Designing a minibinder against an iron-containing alcohol dehydrogenase-like protein

The target is an Fe-containing alcohol dehydrogenase-like C-terminal domain-containing protein from Opisthokonta, and the sequence here may be one domain of it.

Target sequence: MLLAATLAGVGFGNAGVHLCHGMSYPISSQNPGYKHQGYDVDHPIIPHGVSVAVTAPAVFRFTAASNPDRHLAAAEAFGVDISNVKRESAGEVLGEALAKFLVELGDQPRGLKDLGFKHEDIDSLVEGTIPQQRVLMLAPNLSAELDREREELRGLLEQSMEY

Starting minibinder, 87 residues: SPRKELKFIYRNTKDPILRRVAGELIELVDEGVSDRNLERAVARGLRRLARHSKDPVIRQLAREALESGHYFAYFVLYMMMYIVINQ

The predicted pose of the binder on its target:
């Protein structure tokens, strides 16, 4: 029984950070064969930081409604001129800024497609993510709608395929 | 600009160790240190956070950033994400 340790292993206090980390586990474990540049190992591996970062632009778009002003302030820190940006656009603006930031690293995969995932893998990634939040090992309070959660995760993973 | 991201973290974090690390990094950026030396300073800051922050989320994020190979980028990504989404 892998209860408290799994949720504590994620160790995050809100949905946004949990989402990136929750999705990172199946991304890492279902690795289609990706080998990261600069990792001197004799087997395929997706570094944990890469598996967390790859969904971040989609997650920022998803979480913006909870705190649009803070998302705008972060976008400004990434160099975006926010003087005429509407609050309802905060997520799109920050998500685009973050995607650009990751692309400019040069060796960060530009989405799940660059890791070798295909669209038909998305359902398996969704189901691998559910237990990371939904094992509910210590808090068996599922979200009000499991089907809704699946669709939200599907949307996040689809948005993370390529950018 | 490294300075803008570091300033955002410095001004908005509730964690005193993270604030101190960000402030020290801002000083190094203002002194014009090389990208390589900035990376080393960030790695040192991440180790400090991993060992000493009282926020278990920040400790975990710092450990993960140390495994990334892009210390400044993942420091910024993880700490800004935590600040923006958590508070």

The site is mostly helical. It includes nonpolar target residues such as V17, F60, F78 and F101, several alanines, and the polar H21, H48, R70 and D107. The binder meets it mainly through helices 1, 4 and 5. All structures and binding outcomes here come from computed models of the complex, and none is measured.

Would N12Y and E67Y together make the starting design bind worse or better? Better, by prediction, and this variant becomes the running best. In binder helix 1, N12 has no steady partner, whereas the larger Y12 lies against target R70 and A73. Position 67, in helix 4, keeps its backbone hydrogen bond to target Y39. The new packing is a plausible cause, though this variant alone cannot separate the mutations.

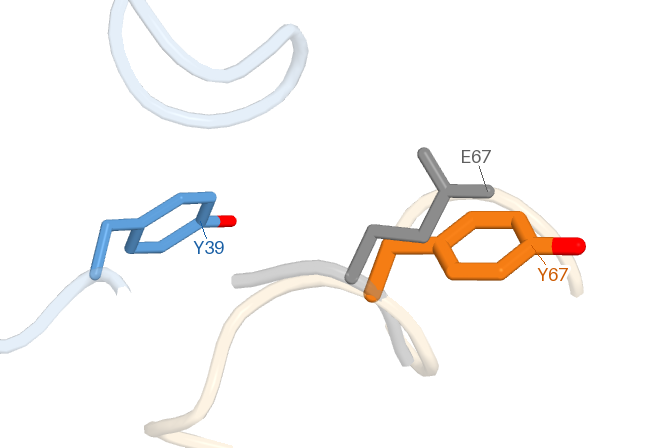
E67Y beside target Y39, with the old side chain gray, the new one orange and the target's residues blue. Here and below, any dashes link polar atoms that lie close in one sampled model; some don't hold up in repeat predictions, and the text doesn't count them.

Does reversing one of them, with Y67E, reduce affinity? No, predicted affinity seems steady, and the running best keeps Y67. The bond to target Y39 uses the binder's backbone, so either residue can supply it. Since this variant differs from the start only by N12Y, that mutation probably accounts for the earlier gain.

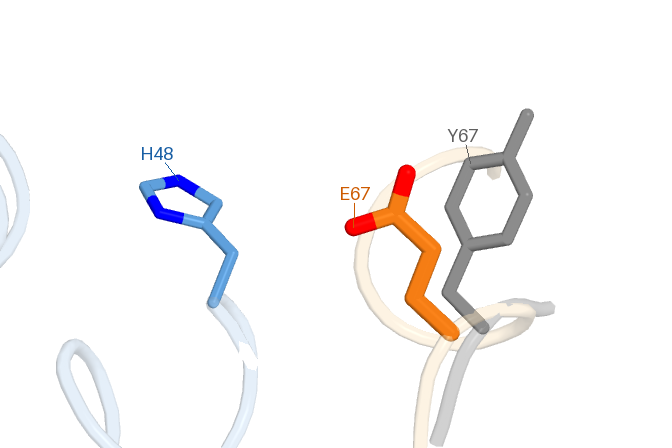
Y67E with target H48.

Is F72Y a gain or a loss for binding? Seemingly a gain in the model, and it is carried forward. Neither ring at this helix 5 position has a steady target contact. Elsewhere, binder M81 picks up target A56, while binder V57 leaves target V10 and binder N86 loses a hydrogen bond to the backbone of target G13. These changes do not clearly explain the improvement.

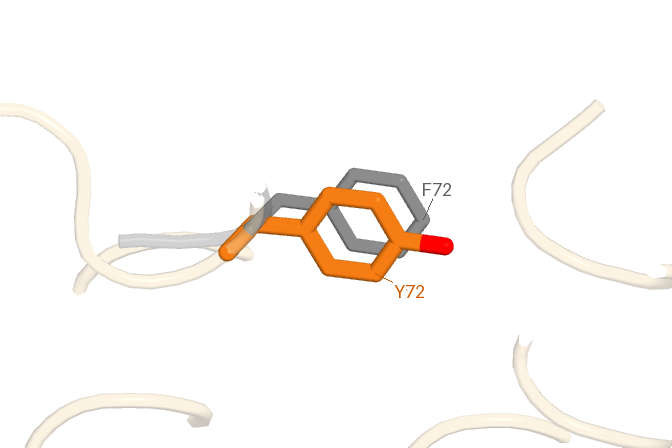
F72Y, with no target residue near enough to be drawn.

Would E5D with L61Y make binding worse or better? Worse, the prediction says, so neither is kept. In helix 1, binder E5 rests on target F78, which the shorter aspartate hardly reaches. In helix 4, Y61 retains the leucine's contact with target V17, hydrogen bonds to that residue's backbone and meets target H21. However, binder Y74 loses its bond to the backbone of target G49, and binder V76 and M81 lose some packing. Either mutation could be responsible.

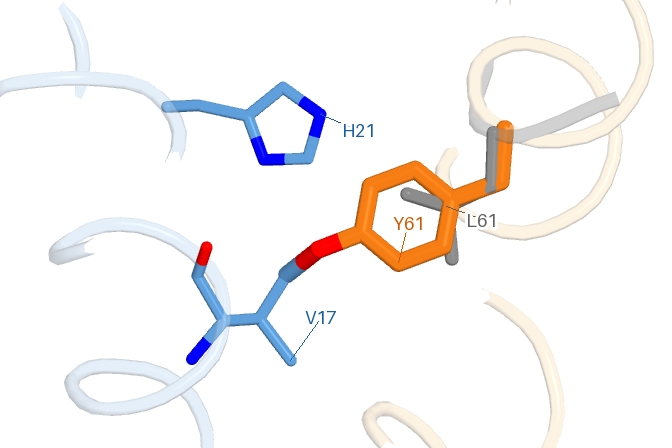
L61Y with target V17 and H21.

Does E5W reduce affinity? Yes, predicted affinity falls sharply, and E5 stays. The tryptophan keeps contact with target F78, adds target A77 and F101, and hydrogen bonds to the A77 backbone. But the binder shifts on the site, and its E64 parts from target H21. The bulky ring probably makes room for itself at the expense of the wider fit.

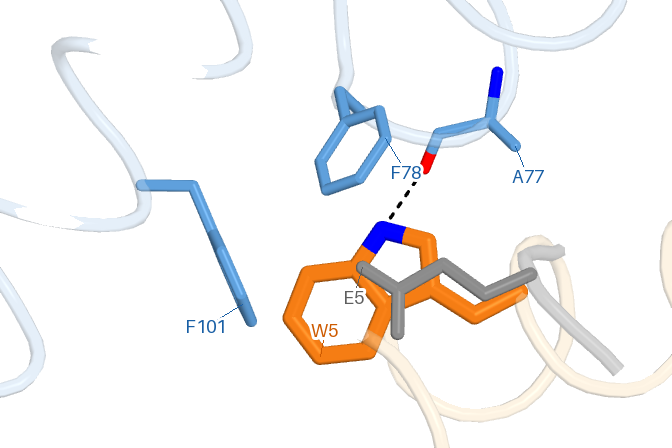
E5W with target A77, F78 and F101.

Would you call E64L a gain or a loss? A large predicted loss, so it is dropped. Binder E64, in helix 4, hydrogen bonds to target H21 and H48. Leucine still touches these histidines but has no side-chain oxygen to accept a hydrogen bond. This part of the target appears to need a polar partner as well as something to fill the space.

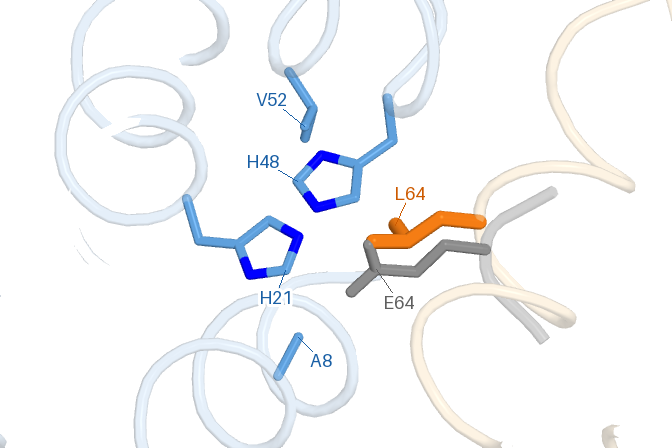
E64L with target A8, H21, H48 and V52.

Hypothetically, would A73V make this binder worse or better? Better, as modelled, and it joins the running best. The binder's alanine, in helix 5, sits against target F101 and L105. Valine keeps those contacts and extends to target G106, which suggests that a slightly larger nonpolar group fills this spot more fully. Binder E5 and Y72 also come to rest on target F101, although binder H70 loses its hold on target D107.

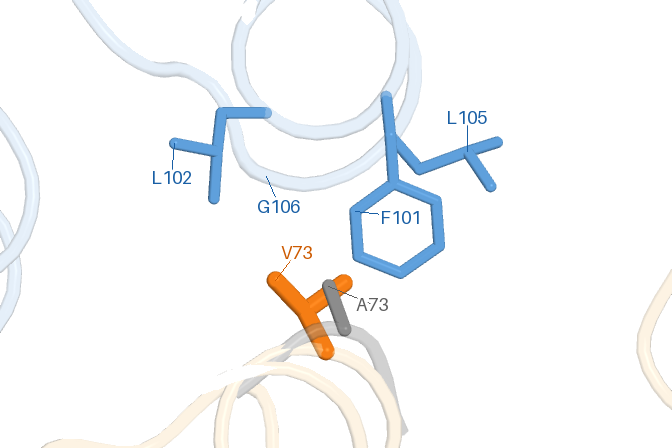
A73V with target F101, L102, L105 and G106.

Does N86F weaken binding? Yes, computed binding is far poorer, and N86 is retained. At the end of binder helix 5, the asparagine only grazes target G11, A15, G16 and V17. Phenylalanine settles against target F12 and V17, while binder M81 loses target A56. The ring may disturb how the helix sits, but the contacts do not explain so large a drop.

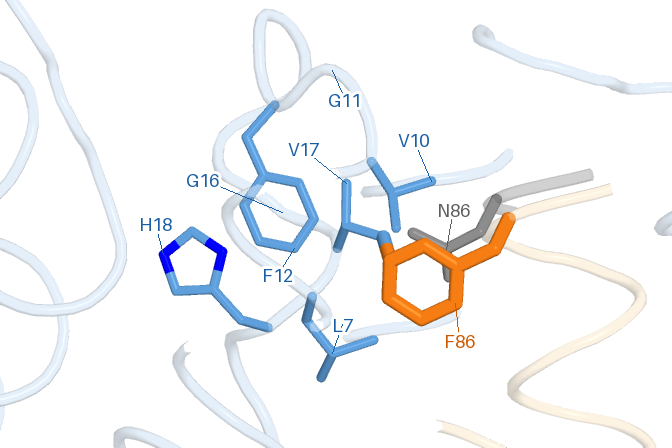
N86F with nearby target residues, including G11, F12, G16 and V17.

Is F8L a gain or a loss for binding? In the model it is a heavy loss, so F8 stays. From binder helix 1, the phenylalanine spans target R70, A73, A74 and A77. Leucine covers the alanines but misses the arginine, and neighboring binder Y12 loses target A73. Alanines leave a shallow surface on a helix, and a broad ring probably covers it better than a branched side chain.

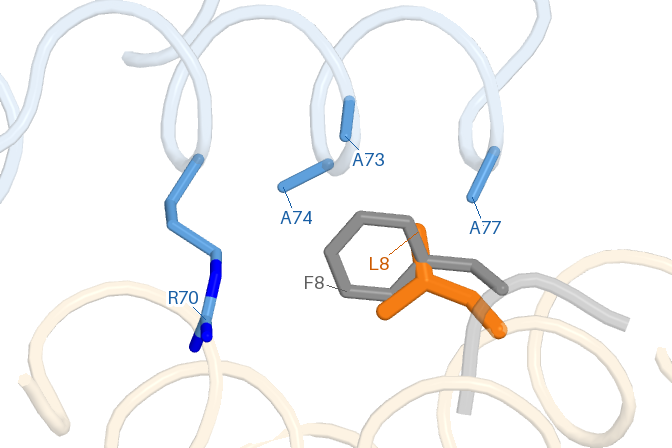
F8L with target R70, A73, A74 and A77.

Would I85L make binding worse or better? Far worse, by prediction, and it is set aside. In helix 5, binder I85 fits against target G16, F60 and T63. Leucine keeps G16 and T63 but loses F60, and binder M81 slips off target A56. The side chains are equal in size and differ in where they branch, so shape seems to matter here.

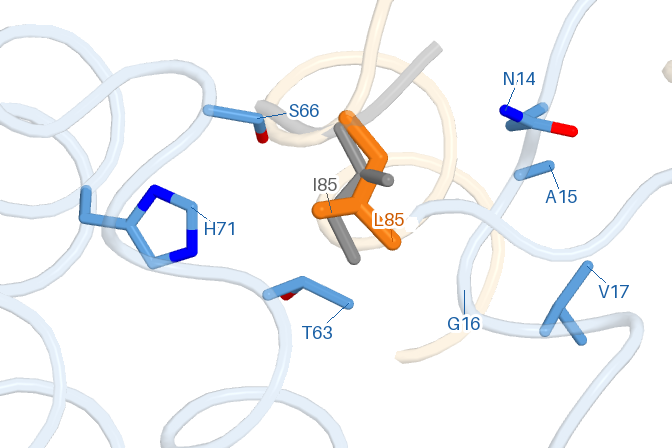
I85L with nearby target residues, including G16, V17 and T63.

Does pairing K4I with E64Y reduce affinity? Yes, expected affinity drops steeply, and neither is kept. Binder position 4, in helix 1, touches target A77 as either lysine or isoleucine. Binder Y64 hydrogen bonds to target H21 but only leans on target H48, where glutamate also forms a bond. Binder E5 and F8 lose contacts too. The result fits a preference for glutamate at 64, although K4I may share the blame.

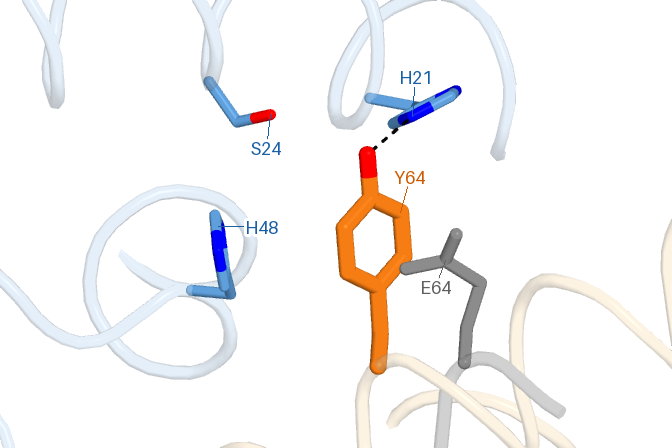
E64Y with target H21, S24 and H48.

Would you count F8A as a gain or a loss? A large computed loss, leaving the running best unchanged. Of the target stretch from R70 to A77 that phenylalanine covers, alanine merely brushes A77. The binder shifts, its Y12 leaves target R70, and its L77 leaves target L98. Together with F8L, this suggests that the ring helps seat the whole binder.

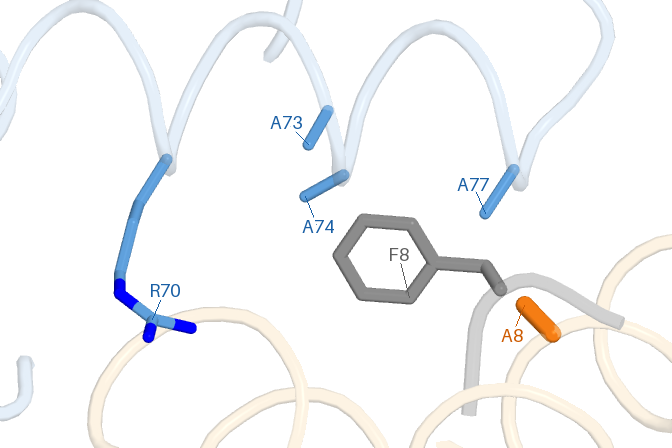
F8A with target R70, A73, A74 and A77.

Would Y78F make binding worse or better? Neither, according to the prediction, so Y78 remains. This binder helix 5 tyrosine contacts target H21 and V52, and phenylalanine keeps only V52. Binder S68 meanwhile gains a hydrogen bond to the backbone of target G49. The tyrosine hydroxyl appears dispensable while the ring is present.

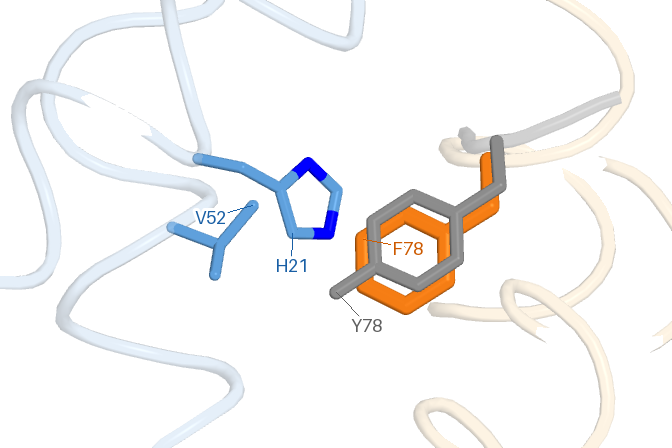
Y78F with target H21 and V52.

Does E5L with H70N reduce affinity? No, modelled affinity seems steady, and the running best stands. Binder L5 keeps the glutamate's contacts with target F78 and F101 and adds target A77. In the loop before helix 5, binder H70 only skims the target, whereas N70 hydrogen bonds to the backbone of target G106. The added contacts bring no clear benefit, though opposing effects of the mutations could cancel.

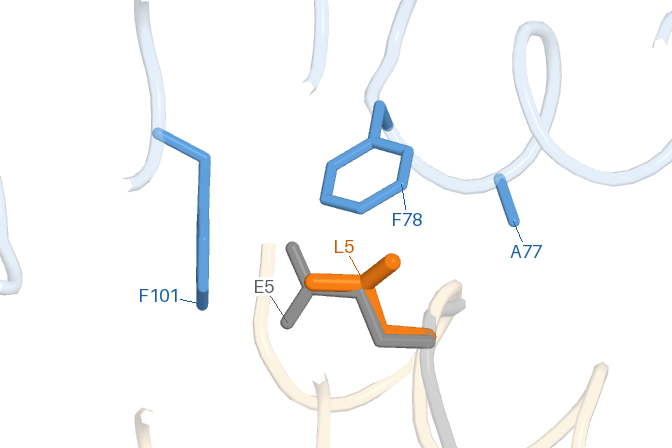
E5L with target A77, F78 and F101.

Is K4W with Y78S a gain or a loss? A large loss is predicted, so both are discarded. Binder W4 touches target A77 just as lysine does, but the small S78 gives up the tyrosine's contacts with target H21 and V52. Since phenylalanine is tolerated at 78, loss of the ring is a reasonable suspect, but harm from K4W cannot be excluded.

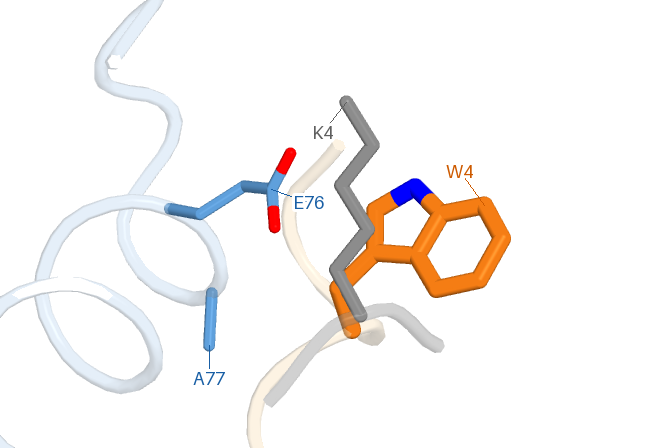
K4W with target E76 and A77.

Would S68Y make this binder worse or better? Worse, as computed, and S68 stays. In binder helix 4, the serine makes only glancing contact with target H48 and G49. Tyrosine presses against them, but binder E64 loses its hydrogen bond to target H48, and binder E5 leaves target F78 and F101. The ring may crowd a useful polar contact.

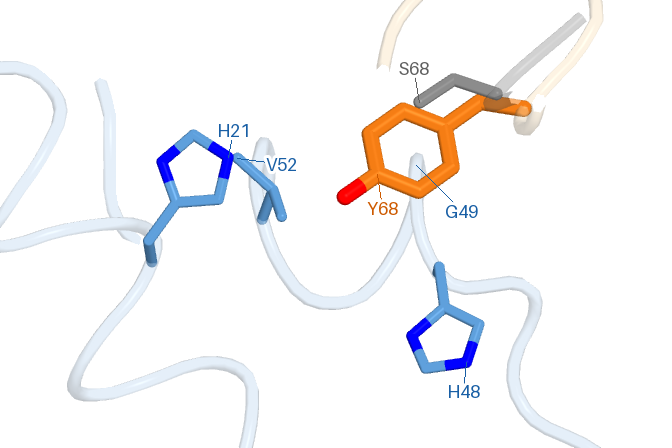
S68Y with target H21, H48, G49 and V52.

The best design overall carries N12Y, E67Y, F72Y and A73V. It is predicted to bind far better than the start, and its interface is modelled with confidence.

Final sequence: SPRKELKFIYRYTKDPILRRVAGELIELVDEGVSDRNLERAVARGLRRLARHSKDPVIRQLAREALYSGHYYVYFVLYMMMYIVINQ

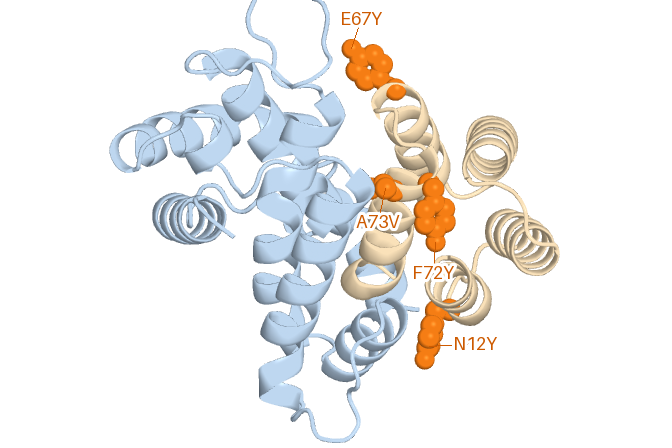
The whole final complex, with the target pale blue, the binder pale orange and the side chains that differ from the start as orange spheres.

What does this target want from a binder? The predictions favor a closely fitted, largely nonpolar face on helix 5. Binder V76, L77, M80, M81 and V84 line that face and Y74 hydrogen bonds to the target backbone, though none of these is varied here. Valine is favored over alanine at binder position 73, against target F101 and L105, and isoleucine over leucine at 85, against target F60. Either tyrosine or phenylalanine serves at 78, while tyrosine is preferred at 72 for unclear reasons.

On binder helix 1, the predictions favor aromatic rings, F8 and Y12, over the target helix that bears R70 and A73. On helix 4 they favor glutamate at 64, bonded to target H21 and H48, while position 67 accepts glutamate or tyrosine. They argue against shrinking binder F8, making position 64 nonpolar, or placing large rings at 5, 68 and 86, where new local contacts come with losses elsewhere in the interface.